Scientist: The surface this nanobody covers on a Comamonadaceae gamma-glutamyl cyclotransferase is mostly helices and loops, mixing nonpolar and charged side chains. Both chains are numbered sequentially, without antibody numbering.

The target is: MTAPSDLHVFVYGTLRRGEANDINRLRPAPRYLGQARICGVLYDLGPYPGLVLGGTDPVLGEVYAIVPELERQLDAIEAVAPVPSGEYARRHVELVLDGRPLRCLVYEIDPLRVRGRPRINAGDWLQRR

The starting binder is: QVQLVESGGGLVQAGGSLRLSCAASGRTFRRYAMGWFRQAPGKEREFVAAIDWNGGSTYYADSVKGRFTISRDNAKNTVYLQMNSLKPEDTAVYYCAARFGLFVESVKPEGFDYWGQGTQVTVSS

Predicted structure:
């Protein structure tokens, strides 16, 4: 093994394919790896969702391999760098995709931000209605 | 949610320049594509310029290409319209507009979700 591992991101909301901030429209382009589920609760904030990790309920998302320049753009989009807004935080989750364990970056919402907000019970931003 | 406030309008002679500013408030300004529109009395609101979330793409109406420049400063939550070589036909109320999402998808007013109150630009001959 002589090549560095790709960076991986799990996207569950507006960064998903076809959504308002579709990650596939960013450059350098990500490489789609598949869909996965992680444990958490997905909340509806109106134009975008928030994910709180933990528990036993599944949240559906898409997994992408990305290069560091795209990671920096995602951090900017989610306002975790260069000056954090406090709304989202960087986390890493372990998940299994096609029988392979992956460690993925995910942007978790501050739980205080979702106080009183509706849950997306399906755990899928695309099924929020 | 984003609230938009335009400034920098005024009276200017033909051939002159003005710089409009649009201050955005609210969360996540970086997640908005931004635009400028204008409306002269008795006319429909028309597209002037638009810009993607990071300035990677800009778009202009044919009537302003080469004279107007849209830019943004995401650190200041501000969008600008530099207007050079102004003509009497540029006289209008100028509106800042925002669309949630990183990319300009349409140059029609219906493609933007949030609007400022407008700033008057008057170009005298």
């Amino acid at each position: 093994m002589t090549a560095p591992s790709d960076l991986h991101v799990f996207v569950y909301g507006t960064l998903r394919r076809g959504e308002a901030n579709d990650i596939n429209r960013l450059r350098p382009a990500p490489r789609y790896l598949g869909q996965a589920r992680i444990c958490g609760v997905l909340y509806d904030l109106g134009p975008y969702p928030g994910l709180v990790l933990g528990g036993t309920d599944p949240v559906l998302g898409e997994v992408y391999a990305i290069v560091p320049e795209l990671e920096r753009q995602l951090d900017a989009i989610e306002a975790v760098a260069p000056v954090p807004s406090g709304e989202y935080a960087r986390r890493h989750v372990e998940l299994v995709l096609d029988g392979r364990p992956l460690r993925c970056l995910v942007y978790e919402i501050d739980p205080l931000r979702v106080r009183g907000r509706p849950r997306i019970n399906a755990g899928d931003w695309l099924q929020r209605r | 949610q984003v609230q938009l406030v335009e400034s920098g309008g005024g009276l200017v002679q033909a051939g002159g320049s003005l710089r409009l500013s649009c201050a955005a408030s609210g969360r996540t300004f970086r997640r908005y594509a931004m635009g400028w529109f204008r409306q002269a009395p008795g006319k429909e609101r028309e597209f002037v310029a638009a810009i993607d979330w990071n300035g990677g793409s800009t778009y202009y109406a044919d009537s302003v290409k080469g004279r107007f420049t849209i830019s943004r400063d995401n650190a200041k939550n501000t969008v600008y319209l530099q207007m050079n070589s102004l003509k009497p036909e540029d006289t209008a109320v100028y509106y800042c507009a925002a669309r949630f999402g990183l990319f300009v998808e349409s140059v029609k007013p219906e493609g933007f979700d949030y609007w400022g109150q407008g700033t008057q630009v008057t170009v005298s001959s």

Colleague: Every structure and effect here is computed by comparing modelled interfaces, and none is measured.

Scientist: Should F103W/E105D be considered a gain-of-binding mutant?

Colleague: Yes, it is predicted to gain. In the binder's CDR3, Phe103 rests on target Arg25, while the larger Trp103 also reaches Asn21 and Leu26. Asp105 keeps Glu105's salt bridge to Arg25. The broader ring may explain the gain, though the edits come together. This becomes the running best.

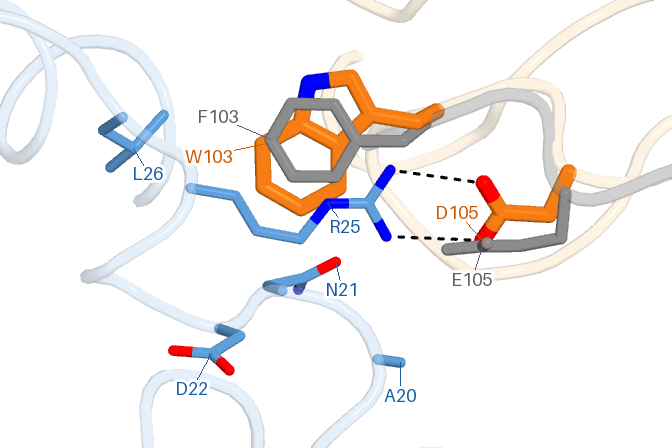
F103W/E105D near target Asn21, Arg25 and Leu26, with old side chains gray, new ones orange and target residues blue. Dashes in these pictures mark polar contacts in a single prediction; the description keeps to bonds found in a majority of the models.

Scientist: Imagine changing the running best only by R30G/Y32K. How would affinity compare?

Colleague: Lower, by prediction. In CDR1, Arg30 hydrogen-bonds to target Ala76's backbone and lies against Ile77; glycine does neither. Lys32 loses Tyr32's faint touch on target Pro47.

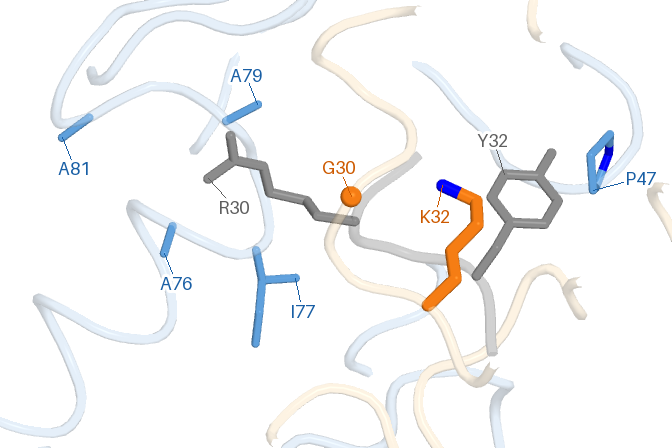
R30G/Y32K near target Pro47, Ala76 and Ile77.

Scientist: Is binding impaired by F100G/W103F?

Colleague: Yes, in the model. Binder Phe100 covers target Thr14, Ala20, Pro47 and Tyr48, and glycine gives up all four. Phe103 keeps tryptophan's partners, so the missing ring at 100 is the likelier cause.

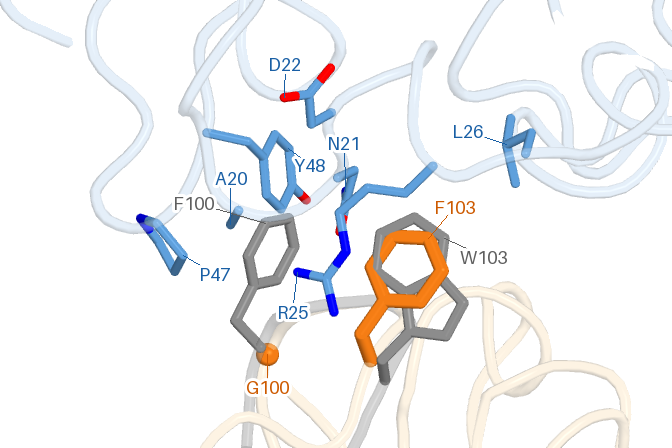
F100G/W103F near target Ala20, Arg25, Pro47 and Tyr48.

Scientist: Does R30D/R31K count as a gain?

Colleague: No, it is expected to lose binding. Binder Lys31 retains arginine's salt bridge to target Glu78, but Asp30 only grazes Ala76 and Ile77. A short acid probably suits that nonpolar patch poorly.

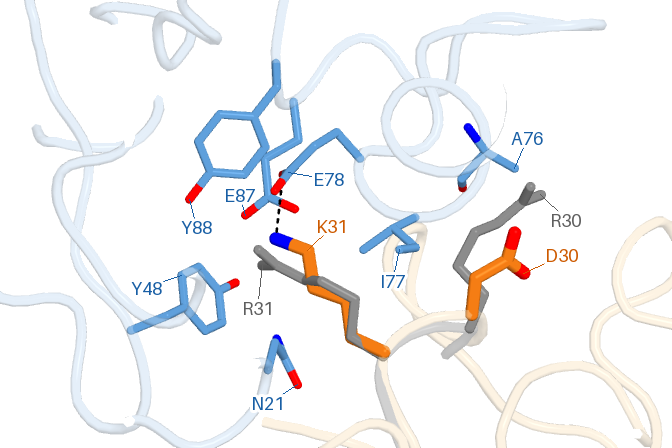
R30D/R31K near target Ala76, Ile77 and Glu78.

Scientist: How would affinity compare with L102M/Y114L?

Colleague: The prediction is roughly unchanged, so the running best stays. Like leucine, binder Met102 sits against target Asn21 and Ile77 and hydrogen-bonds to Asn21 through its backbone. Leu114 loses only Tyr114's marginal contact with target Pro47.

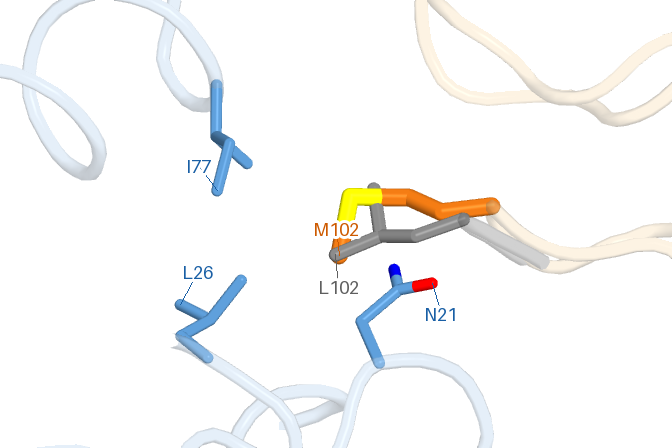
L102M near target Asn21, Leu26 and Ile77.

Scientist: Does R31W/W103E impair binding?

Colleague: Yes, severely, by prediction. No reliable pose emerges, so I can only infer why. Tryptophan at 31 cannot form a salt bridge with target Glu78, and glutamate at 103 replaces a broad ring with a charge beside target Leu26.

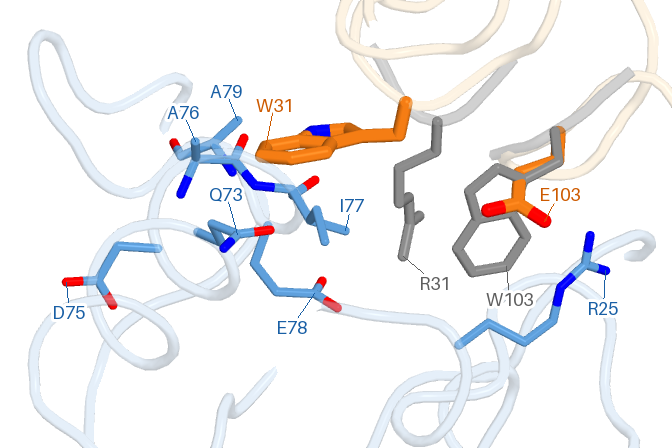
R31W/W103E laid onto the earlier design's pose, near target Arg25, Ile77 and Glu78.

Scientist: Is W53I/W103M a gain-of-binding mutant?

Colleague: No, the computed loss is large, and the binder's placement is uncertain. Trp53 in CDR2 normally leans on target Ile77, and Trp103 spans Asn21, Arg25 and Leu26. Both replacements are hydrophobic, but perhaps too small to cover those surfaces.

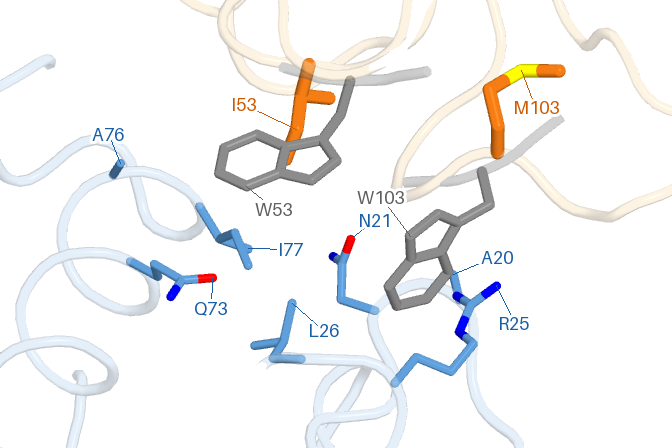
W53I/W103M near target Arg25, Leu26 and Ile77.

Scientist: Suppose the only difference is R27K/G101A. What happens to affinity?

Colleague: Modelled affinity is comparable. Binder Arg27 hydrogen-bonds to target Ser85's backbone but sits near the like-charged Arg113. Lys27 drops both interactions and simply touches Ser85, possibly an even trade. Binder Ala101, like glycine, only brushes target Ala20 and Asn21.

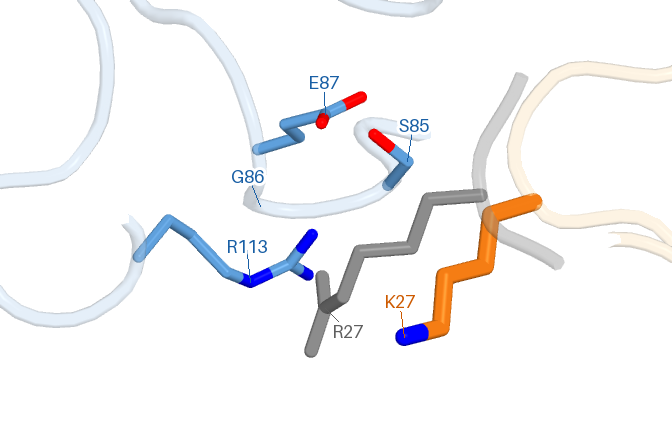
R27K near target Ser85 and Arg113.

Scientist: Is binding impaired by L102Y/D105E?

Colleague: Yes, heavily in the prediction, which finds no convincing pose. Glutamate at 105 pairs with target Arg25 in the starting design, so I suspect tyrosine is too bulky for leucine's place against Asn21 and Ile77.

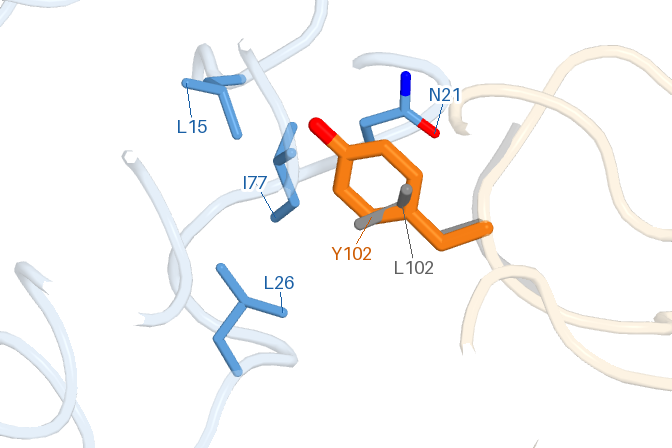
L102Y near target Asn21, Leu26 and Ile77.

Scientist: Should W103F/D105K be considered a gain?

Colleague: No, it is predicted to lose a great deal, with no dependable pose. Lysine would face target Arg25 with a like charge where Asp105 forms a salt bridge. The smaller ring at 103 may add to the damage.

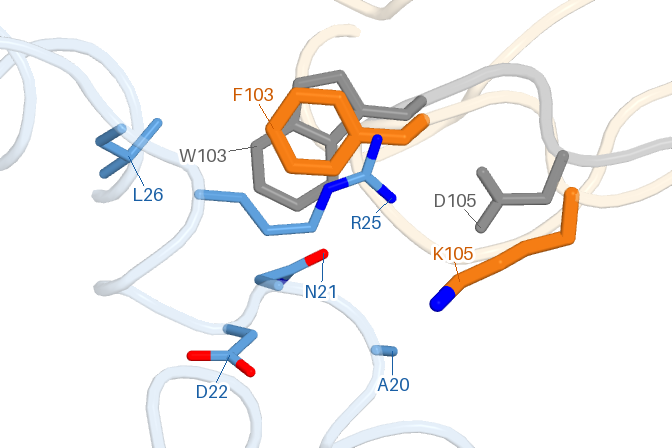
W103F/D105K near target Asn21, Arg25 and Leu26.

Scientist: Imagine T28Q/R30L. How would affinity compare?

Colleague: Predicted affinity is higher, making this the running best. Binder Thr28 scarcely reaches target Tyr48 and Glu87, whereas the longer Gln28 hydrogen-bonds to Glu87. Leu30 gives up arginine's hydrogen bond but sets a nonpolar side chain against target Ala76. Either edit could be responsible.

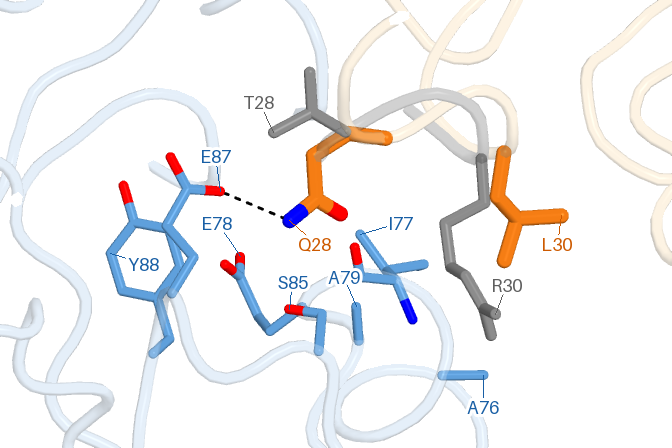
T28Q/R30L near target Ala76, Ile77 and Glu87.

Scientist: Does G101A/L102S impair binding?

Colleague: No, the model preserves it, and the running best stands. Binder Ser102 loses leucine's packing on target Asn21 and Ile77 but hydrogen-bonds with Asn21 and Ala20's backbone. Ala101 settles against Ala20, and binder Arg31 gains hydrogen bonds to target Thr14 and Asn21. These may offset the lost packing.

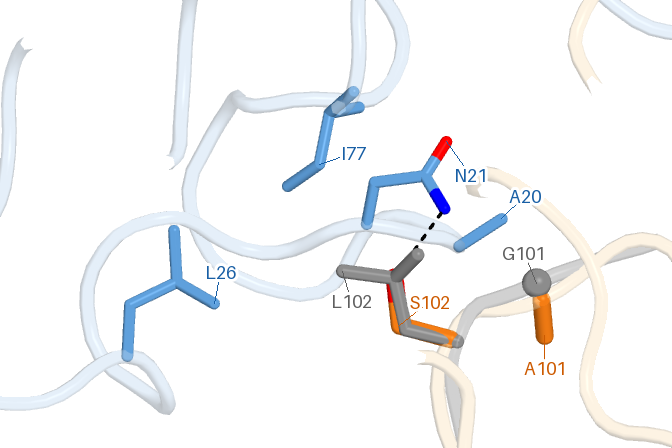
G101A/L102S near target Ala20, Asn21 and Ile77.

Scientist: Does R27K/D105A gain binding?

Colleague: No, it is computed to lose. Binder Lys27 again moves from target Arg113 to Ser85, as in an earlier neutral mutant. That points toward Ala105, which abandons the salt bridge to target Arg25.

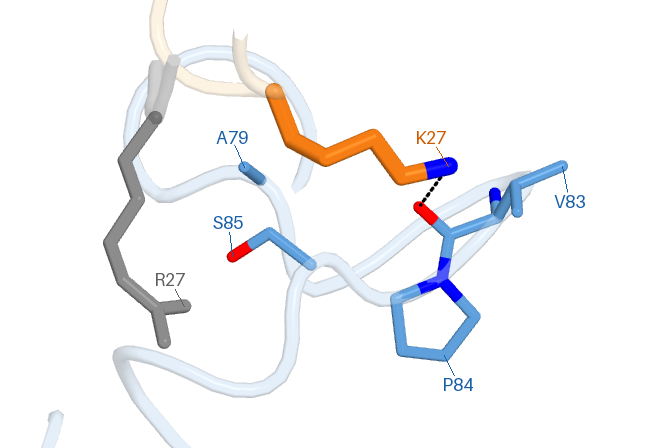
R27K near target Pro84 and Ser85, with the old binder laid onto the new pose.

Scientist: With only W53Y/F100W changed, how does affinity compare?

Colleague: It is expected to fall. Binder Tyr53 keeps target Ile77 but loses Leu26. Trp100 keeps target Pro47 and Tyr48 but loses Thr14 and Ala20. Ring shape seems to matter, beyond being aromatic.

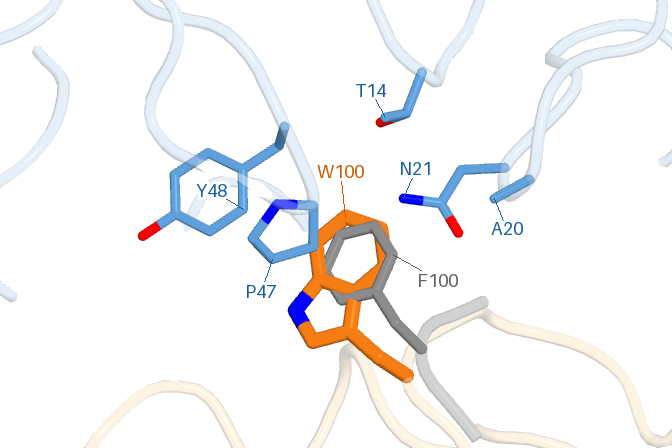
F100W near target Thr14, Ala20, Pro47 and Tyr48.

Scientist: Is binding impaired by D105E/Y114F?

Colleague: No, predicted binding holds level. Either acid at 105 pairs with target Arg25, suggesting charge matters more than length. Binder Phe114 sheds only a glancing contact with target Pro47.

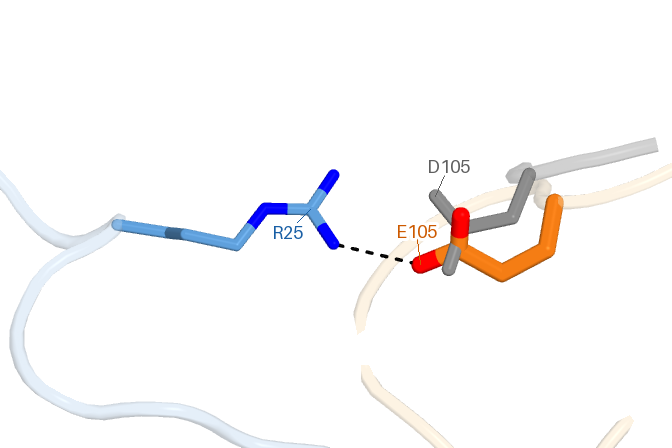
D105E near target Arg25.

Scientist: Should R27K/L102M be considered a gain?

Colleague: No, it is neutral in the model, so neither edit is kept. Binder Lys27 exchanges target Arg113 for Ser85 and Glu87, while Met102 reproduces leucine's contacts with Asn21 and Ile77.

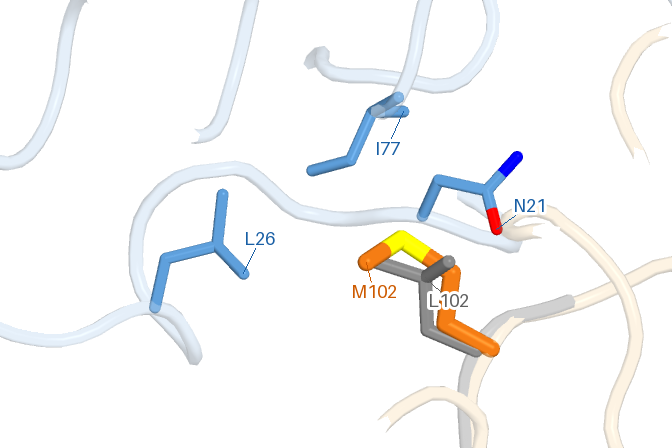
L102M near target Asn21, Leu26 and Ile77.

Scientist: Imagine R31K/L102M instead. How would affinity compare?

Colleague: Higher, by prediction, and it becomes the running best. Binder Lys31 keeps the salt bridge to target Glu78 and the contact with Ile77, exchanging Tyr48 for Asn21. Met102 retains leucine's partners, and binder Leu30 gains target Ile77. L102M appears in two neutral mutants, which hints at lysine or the combination, but the contacts don't clearly explain the gain.

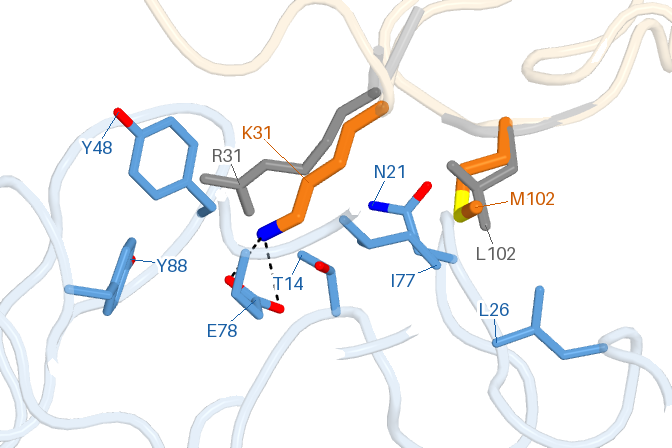
R31K/L102M near target Asn21, Tyr48, Ile77 and Glu78.

Scientist: Is binding impaired by K31Y/M102S?

Colleague: Yes, sharply in the prediction, with no trustworthy pose. Tyrosine removes the charge facing target Glu78, and serine removes the bulk against Ile77. Serine at 102 is tolerated alongside Ala101 and Arg31, so position 31 is the stronger suspect.

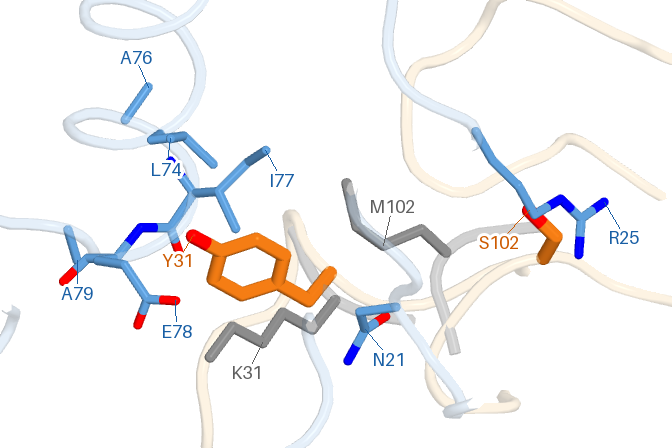
K31Y/M102S laid onto the earlier design's pose, near target Asn21, Ile77 and Glu78.

Scientist: Which design is best overall?

Colleague: The one carrying T28Q/R30L/R31K/L102M/F103W/E105D. It is predicted to bind far better than the start, with a confidently modelled interface.

Its sequence is: QVQLVESGGGLVQAGGSLRLSCAASGRQFLKYAMGWFRQAPGKEREFVAAIDWNGGSTYYADSVKGRFTISRDNAKNTVYLQMNSLKPEDTAVYYCAARFGMWVDSVKPEGFDYWGQGTQVTVSS

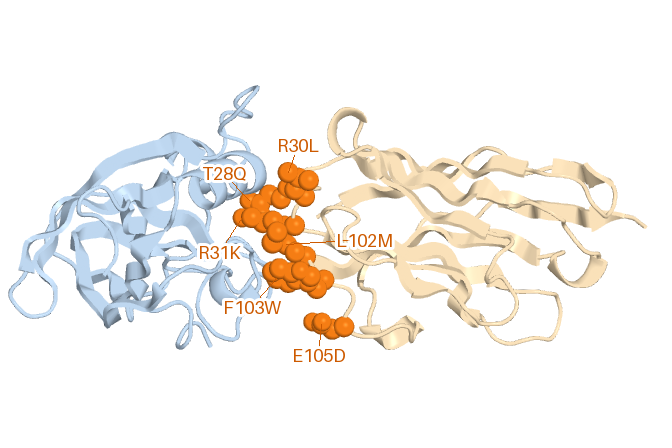
The final complex, with the target pale blue, the binder pale orange and side chains differing from the start as orange spheres.

Scientist: What does this target want from a binder?

Colleague: The predictions favor nonpolar packing supported by two salt bridges: lysine or arginine at binder position 31 for target Glu78, and an acid at 105 for target Arg25. They favor Phe100 against target Thr14, Ala20, Pro47 and Tyr48, Trp53 against Leu26 and Ile77, and Trp103 across Asn21, Arg25 and Leu26. In CDR1, Gln28 reaches target Glu87 and Leu30 covers Ala76 and Ile77. Position 102 takes leucine or methionine, or serine in one setting, while 27 and 114 tolerate the swaps tried.

Since edits come in pairs, individual blame is inferred. Still, the predictions argue against aromatics at 31, tyrosine at 102, glycine or aspartate at 30, losing the acid at 105, and replacing the rings at 53, 100 and 103.